# Shaping a minibinder against a cyclic nucleotide-binding protein

The target, a cyclic nucleotide-binding protein from Desulfobacteraceae: MVTRDELRKNIILEYLTDEMLDELSIITIVIKAKKGTVIYTEGDSAQNVYMLKSGKVLLEQKISPTISVMVNSIDPGESFGWAFLLDKGSNALTATCNEDCEIYMINRDVVLDLMDKDQSLGFMMMKQLSAVLKRRLDQRTIQFLNSVKSHPDIKGLEEC

The starting binder, 71 residues long: DDDDEVSAKEIREAVAELLESFVDALMEASPGEVKDIAKDYEKKLDGLEKYFPDHKKIVRAGKRLMKALLN

A model of the two together, with the target as the first chain:
Amino acid sequence: MVTRDELRKNIILEYLTDEMLDELSIITIVIKAKKGTVIYTEGDSAQNVYMLKSGKVLLEQKISPTISVMVNSIDPGESFGWAFLLDKGSNALTATCNEDCEIYMINRDVVLDLMDKDQSLGFMMMKQLSAVLKRRLDQRTIQFLNSVKSHPDIKGLEEC
Amino acid sequence: DDDDEVSAKEIREAVAELLESFVDALMEASPGEVKDIAKDYEKKLDGLEKYFPDHKKIVRAGKRLMKALLN
């Protein structure tokens, strides 16, 4: 069973109370996965949320039938797999272990039920998730705004 | 009519502002509200794409970014 101290190392869980961490510990499964393991695939229904304890996970998006690009990397202490919060809940990216990984996993329906029954826990986790998303967005917004400067087609539009 | 023309930079900024507003809205949301909030912001982005069709690739990239944030 995952300890409070191990759970608290995850950014999304950092500020939860000990009691809240105990509730999460009960529903958290520990998975060991070898390098190359596909955790979830783009287009599939999102069934679980994951938190990385050790290793590295890459999130990739398919651009064409034969080409995928890395969109993000997941380091220890980070969570992934939250797409089930959206309508229809499909994964937008493929998650693959880039090293041997130890991963905390919680089933979608179990975590949603817990967050609904313990609304303080639910709101605190959403607040922390939103803060993480804010930081991700700030980093990607800089890249998004800067992509126009280097692309010939977009550069031509800016000169108009 | 020059003041009606919108640059690619202005559209990227508008998309970025919508995405920031989306994430800010999530800070006060329950988990069950996320899908409705996301649909509202998808509609805002759809409107932006429709109103500025010359910049549709930029807006569509913003929609993909919004969905990718939760992976």

The site had two main parts. Binder helices 1 and 3 lay against a helical stretch of the target bearing L133, L137 and F144, while helix 2 and the binder's C-terminus met the region from G81 to L93. All structures and outcomes here were computed, not measured in an assay. Each step was compared with the baseline, the best design up to that point.

## K35→V

With K35→V, binding to the target was predicted to be poorer. In binder helix 2, K35 had packed against target L86 and D87 and made a backbone hydrogen bond with L85. The valine variant could not be placed reliably on the target. A short, branched side chain may have been a poor substitute for a long, positive one beside an aspartate.

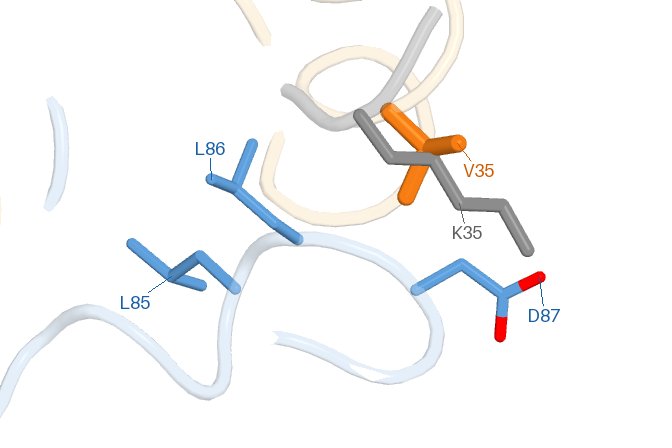
K35→V beside target L85, L86 and D87, with the old side chain gray, the new one orange and target residues blue. Each close-up shows one of several predicted models, with close polar atoms joined by dashes; the description keeps to bonds found in a majority of the models.

## L70→R

With L70→R, predicted binding weakened sharply. Near the end of binder helix 3, L70 had nestled against target W82, L86 and L133, its backbone hydrogen-bonded to W82 and A83. Arginine left the binding mode uncertain, probably because burying a charge among such nonpolar groups is costly.

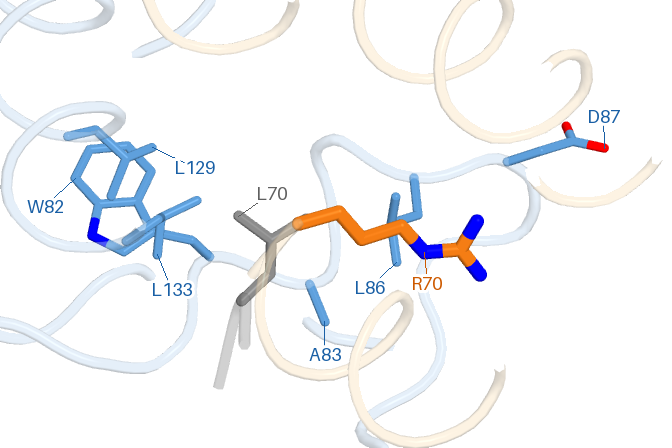
L70→R, laid onto the earlier design's pose, near target W82, A83, L86 and L133.

## R12→A

Where R12→A was made, the binder's computed affinity climbed. R12, in binder helix 1, had leaned on target F144, L145 and V148. Alanine gave up L145 but kept the other two, suggesting that this hydrophobic patch preferred a small nonpolar group to a long, charged one. The mutation entered the baseline.

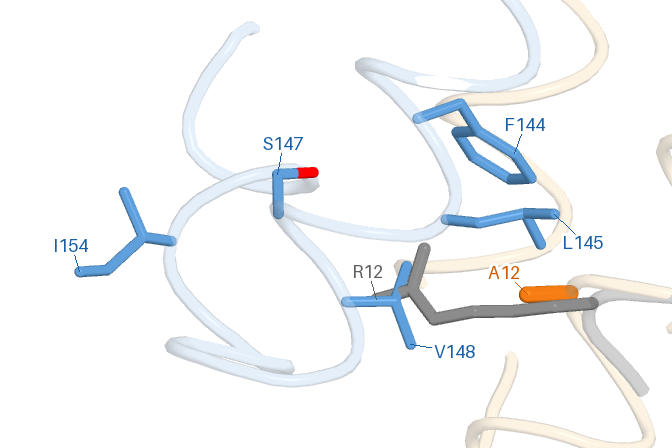
R12→A next to target F144, L145 and V148.

## L69→A

Under L69→A, predicted affinity moved downward. L69, in binder helix 3, had packed against target R136 and L137. Alanine retained the L137 contact and a backbone hydrogen bond to R136, but no longer packed on that arginine. The salt bridge from binder D24 to target K134 also disappeared. Leucine's reach probably helped seat the binder against this target helix.

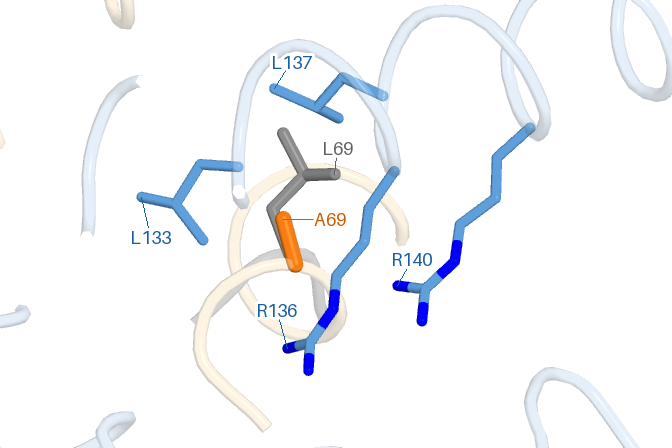
L69→A among target L133, R136, L137 and R140.

## N71→W

With N71→W, the binder was expected to bind less avidly. Its terminal N71 had hydrogen-bonded to target Y40 and to the backbones of G81, A92 and L93. No dependable arrangement emerged with tryptophan, whose large ring presumably could not fit this polar network as a compact amide did.

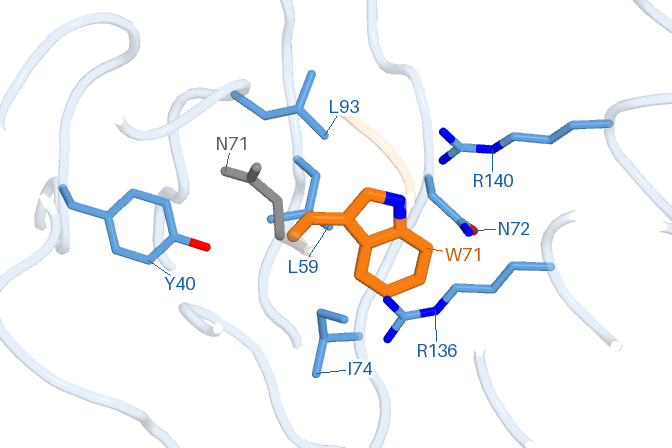
N71→W near target Y40, L59, L93 and R136.

## L65→I

With L65→I, the binder gripped the target better in the prediction. At this helix 3 position, both isomers packed against target R140 and F144. Elsewhere, binder P31 gained contact with target G122, and binder K67 lost contact with target L86. The contacts did not clearly explain the gain, though isoleucine's earlier branch point may have given a closer fit. I65 joined A12 in the baseline.

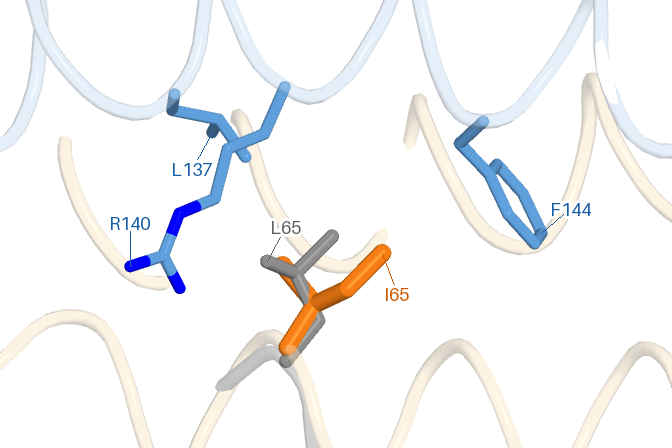
L65→I against target L137, R140 and F144.

## A38→V

With A38→V, binding was likely to be poorer, according to the model. A38, in binder helix 2, had only grazed target L86. Valine packed against it, but binder I58 lost its contact with target I154. The added bulk may have nudged the binder out of position, and valine is also less comfortable in a helix than alanine.

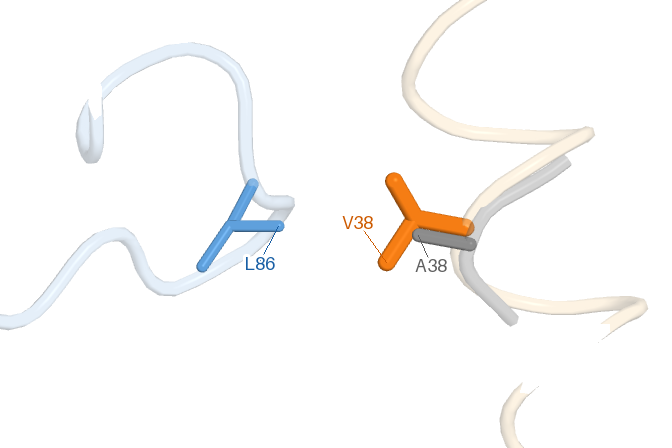
A38→V facing target L86.

## A68→V + L70→F

With A68→V + L70→F, predicted binding improved greatly. In binder helix 3, V68 packed on target L93, as alanine had. F70 kept leucine's backbone hydrogen bonds and its contacts with target W82, L86 and L133, and also reached L85.

Elsewhere, binder R64 gained a salt bridge to target E42 and a hydrogen bond to Q61. Binder E20 moved clear of the like-charged target D138 and paired with K134. Fuller hydrophobic packing and better charge pairing may both have helped, but the step could not apportion credit between the mutations. Both were carried forward.

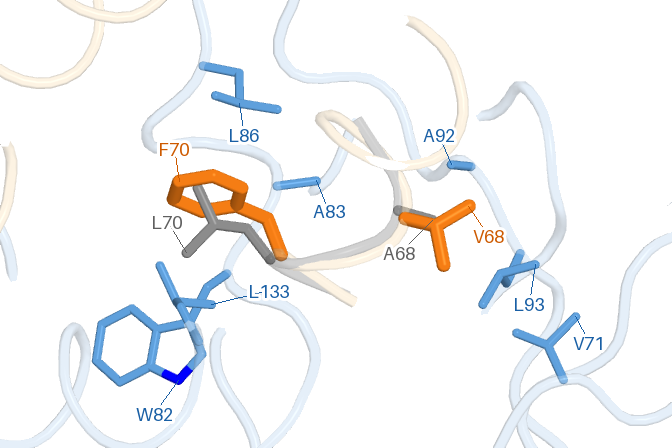
A68→V + L70→F with target W82, A83, L86, L93 and L133.

## I65→F

Where I65→F was made, computed affinity fell steeply. In this baseline, binder I65 touched target F144 and C160. Phenylalanine kept F144 but traded C160 for L137 and R140, while binder E20 lost its salt bridge to target K134 and again approached D138. The ring was probably too bulky for a space that had accepted leucine and isoleucine.

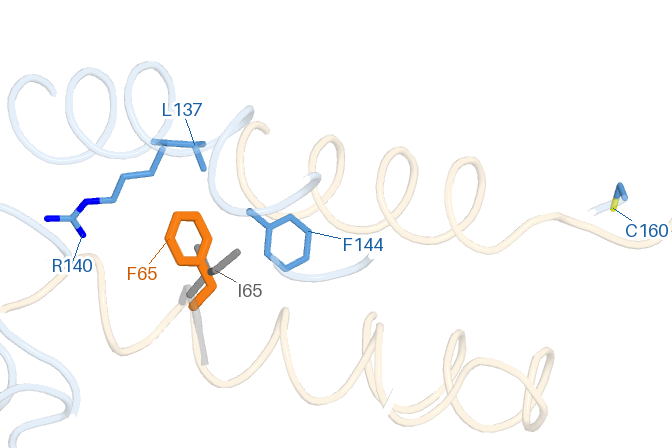
I65→F among target L137, R140, F144 and C160.

## F70→A

Under F70→A, predicted affinity moved far downward. Binder F70 had filled the space between target W82, L85, L86 and L133, and with alanine the model found no convincing placement for the binder. A methyl group would leave that space largely empty. Together with the arginine result, this suggested a need for both size and hydrophobicity.

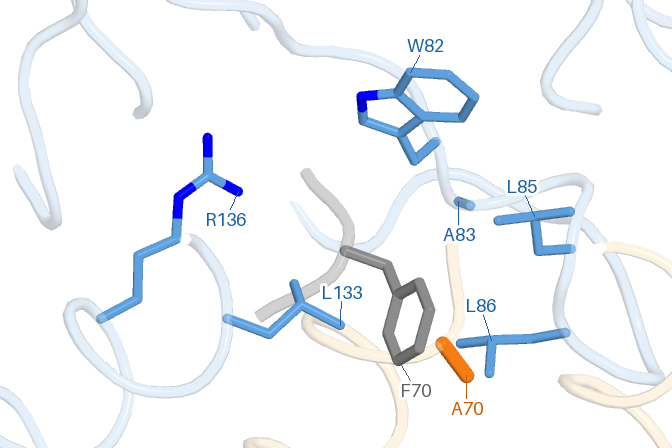
F70→A, laid onto the earlier design's pose, near target W82, L85, L86 and L133.

## A8→K + A16→L

With A8→K + A16→L, the binder was expected to bind much as before. In helix 1, K8 stayed peripheral, brushing target V148 and P152. L16 packed on target T141, F144 and L145, where alanine had made only glancing contact. However, binder E20 lost its salt bridge to target K134, and binder V23 left target L137, so losses may have offset the new packing. Neither mutation was kept.

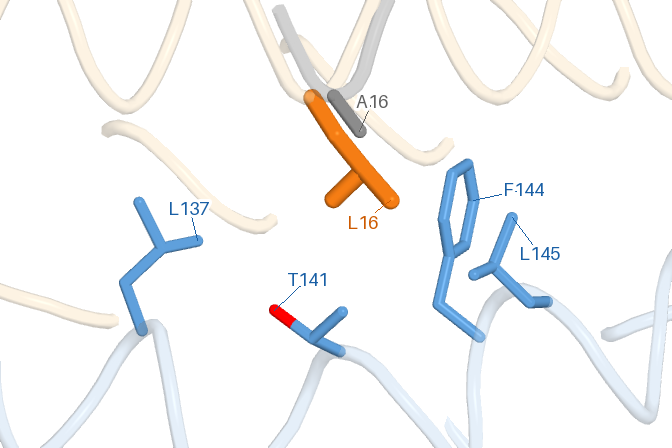
A16→L alongside target T141, F144 and L145.

## L26→M + V68→E

With L26→M + V68→E, the binder's modelled grip was about the same. In helix 1, M26 packed on target L133 but lacked leucine's backbone hydrogen bond to S130. In helix 3, E68 still lay against target L93 and added a salt bridge to R140, while binder N71 lost a hydrogen bond to target Y40. Exposed salt bridges often yield little, because both charges must give up water. The baseline stayed unchanged.

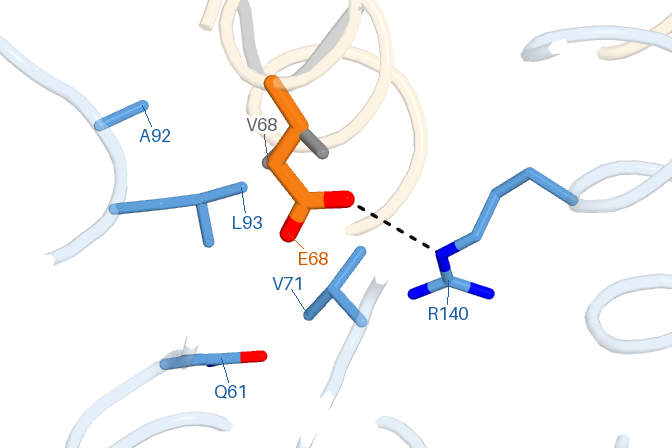
V68→E near target Q61, L93 and R140.

## A61→M + F70→L

With A61→M + F70→L, binding was predicted to be poorer. In binder helix 3, A61 had packed on target F144 and L157, whereas methionine kept only F144. Leucine at 70 preserved the backbone hydrogen bonds but no longer reached target L85. Crowding at 61, underfilling at 70, or both could have been responsible.

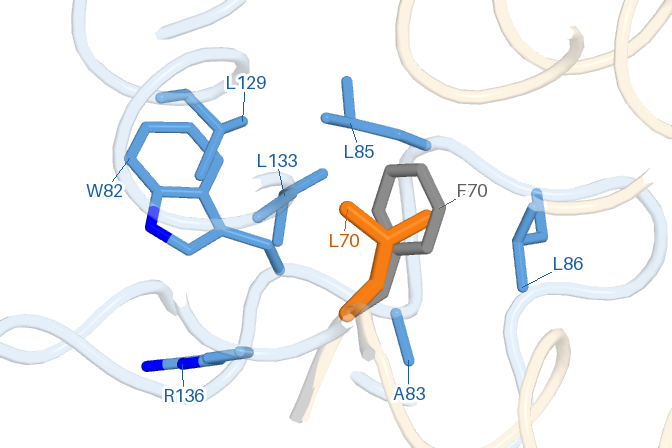
F70→L among target W82, L85, L86 and L133.

## L19→F + V34→A

With L19→F + V34→A, computed binding weakened severely. In binder helix 1, F19 packed on target L137, as leucine had. In helix 2, V34 had rested against target L85 and M126, which alanine scarcely reached. Binder V23 also lost contact with target L133. A gap at 34 was a plausible cause, but the larger ring at 19 could equally have disturbed the fit.

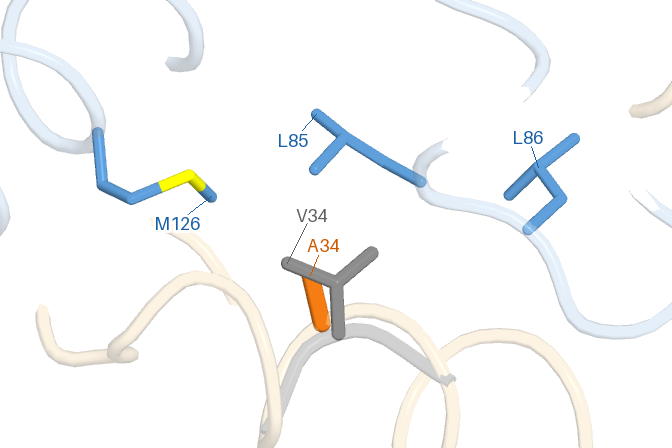
V34→A opposite target L85, L86 and M126.

## L26→N

Where L26→N was made, predicted affinity was preserved. This helix 1 residue hydrogen-bonded to target S130 through its backbone, and asparagine did likewise. A contact that needs no particular side chain could explain the tolerance. The baseline kept leucine.

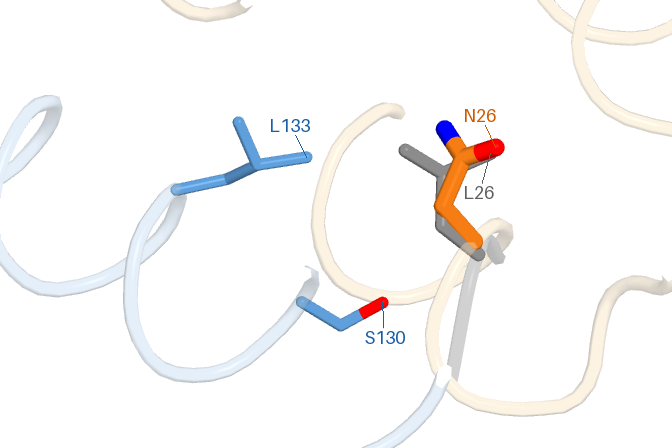
L26→N beside target S130 and L133.

## E13→Q

Under E13→Q, computed affinity hardly moved. Both glutamate and glutamine, in binder helix 1, merely skimmed target L145, so the charge apparently mattered little at this edge of the interface. The mutation was not adopted.

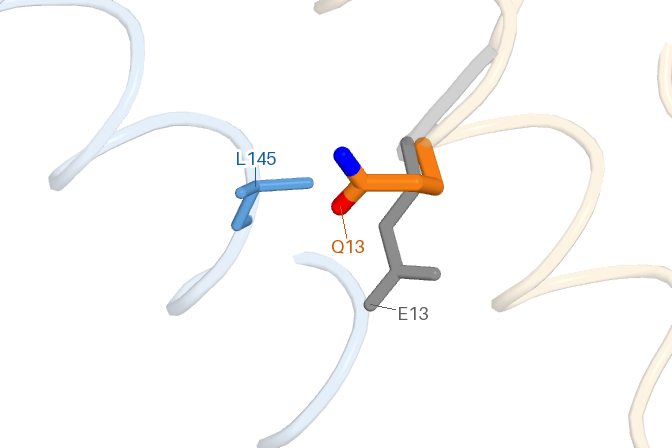
E13→Q near target L145.

## The resulting design

The best design carried R12→A + L65→I + A68→V + L70→F. It was predicted to bind far better than the starting binder, with a confidently modelled interface.

Its sequence: DDDDEVSAKEIAEAVAELLESFVDALMEASPGEVKDIAKDYEKKLDGLEKYFPDHKKIVRAGKRIMKVLFN

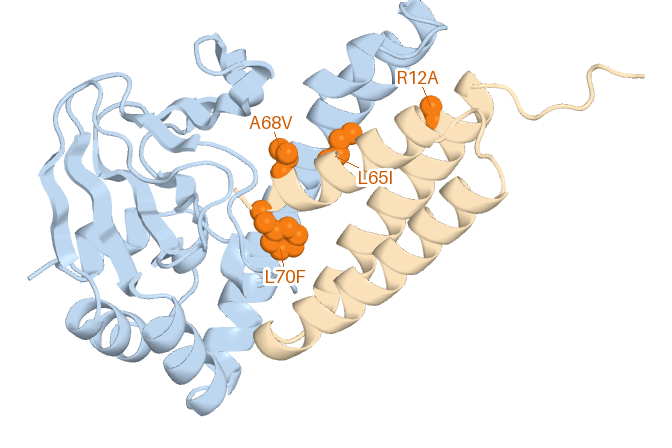
The final complex, with the target pale blue, the binder pale orange and the side chains that differ from the start as orange spheres.

## What this target wants from a binder

The predictions favored a firmly anchored C-terminus. Binder position 70 called for a large hydrophobic side chain against target W82, L85, L86 and L133. The best design had phenylalanine there, introduced together with V68, while arginine and alanine were strongly disfavored. On either side, leucine at 69 outperformed alanine, and the hydrogen-bonding asparagine at 71 outperformed tryptophan.

Around target F144, the predictions favored modest nonpolar groups: alanine at binder position 12 and isoleucine at 65, where an aromatic ring was best avoided. In helix 2, they favored lysine at 35 and alanine at 38 over valine. L19, V34 and A61 also seemed worth retaining, although each was changed only as part of a pair.

Binder E20 and R64 supplied salt bridges to target K134 and E42, though neither was tested directly, and positions 13 and 26 tolerated the substitutions tried. Overall, the predictions favored matching each side chain to the space available, since added contact alone did not reliably improve a design.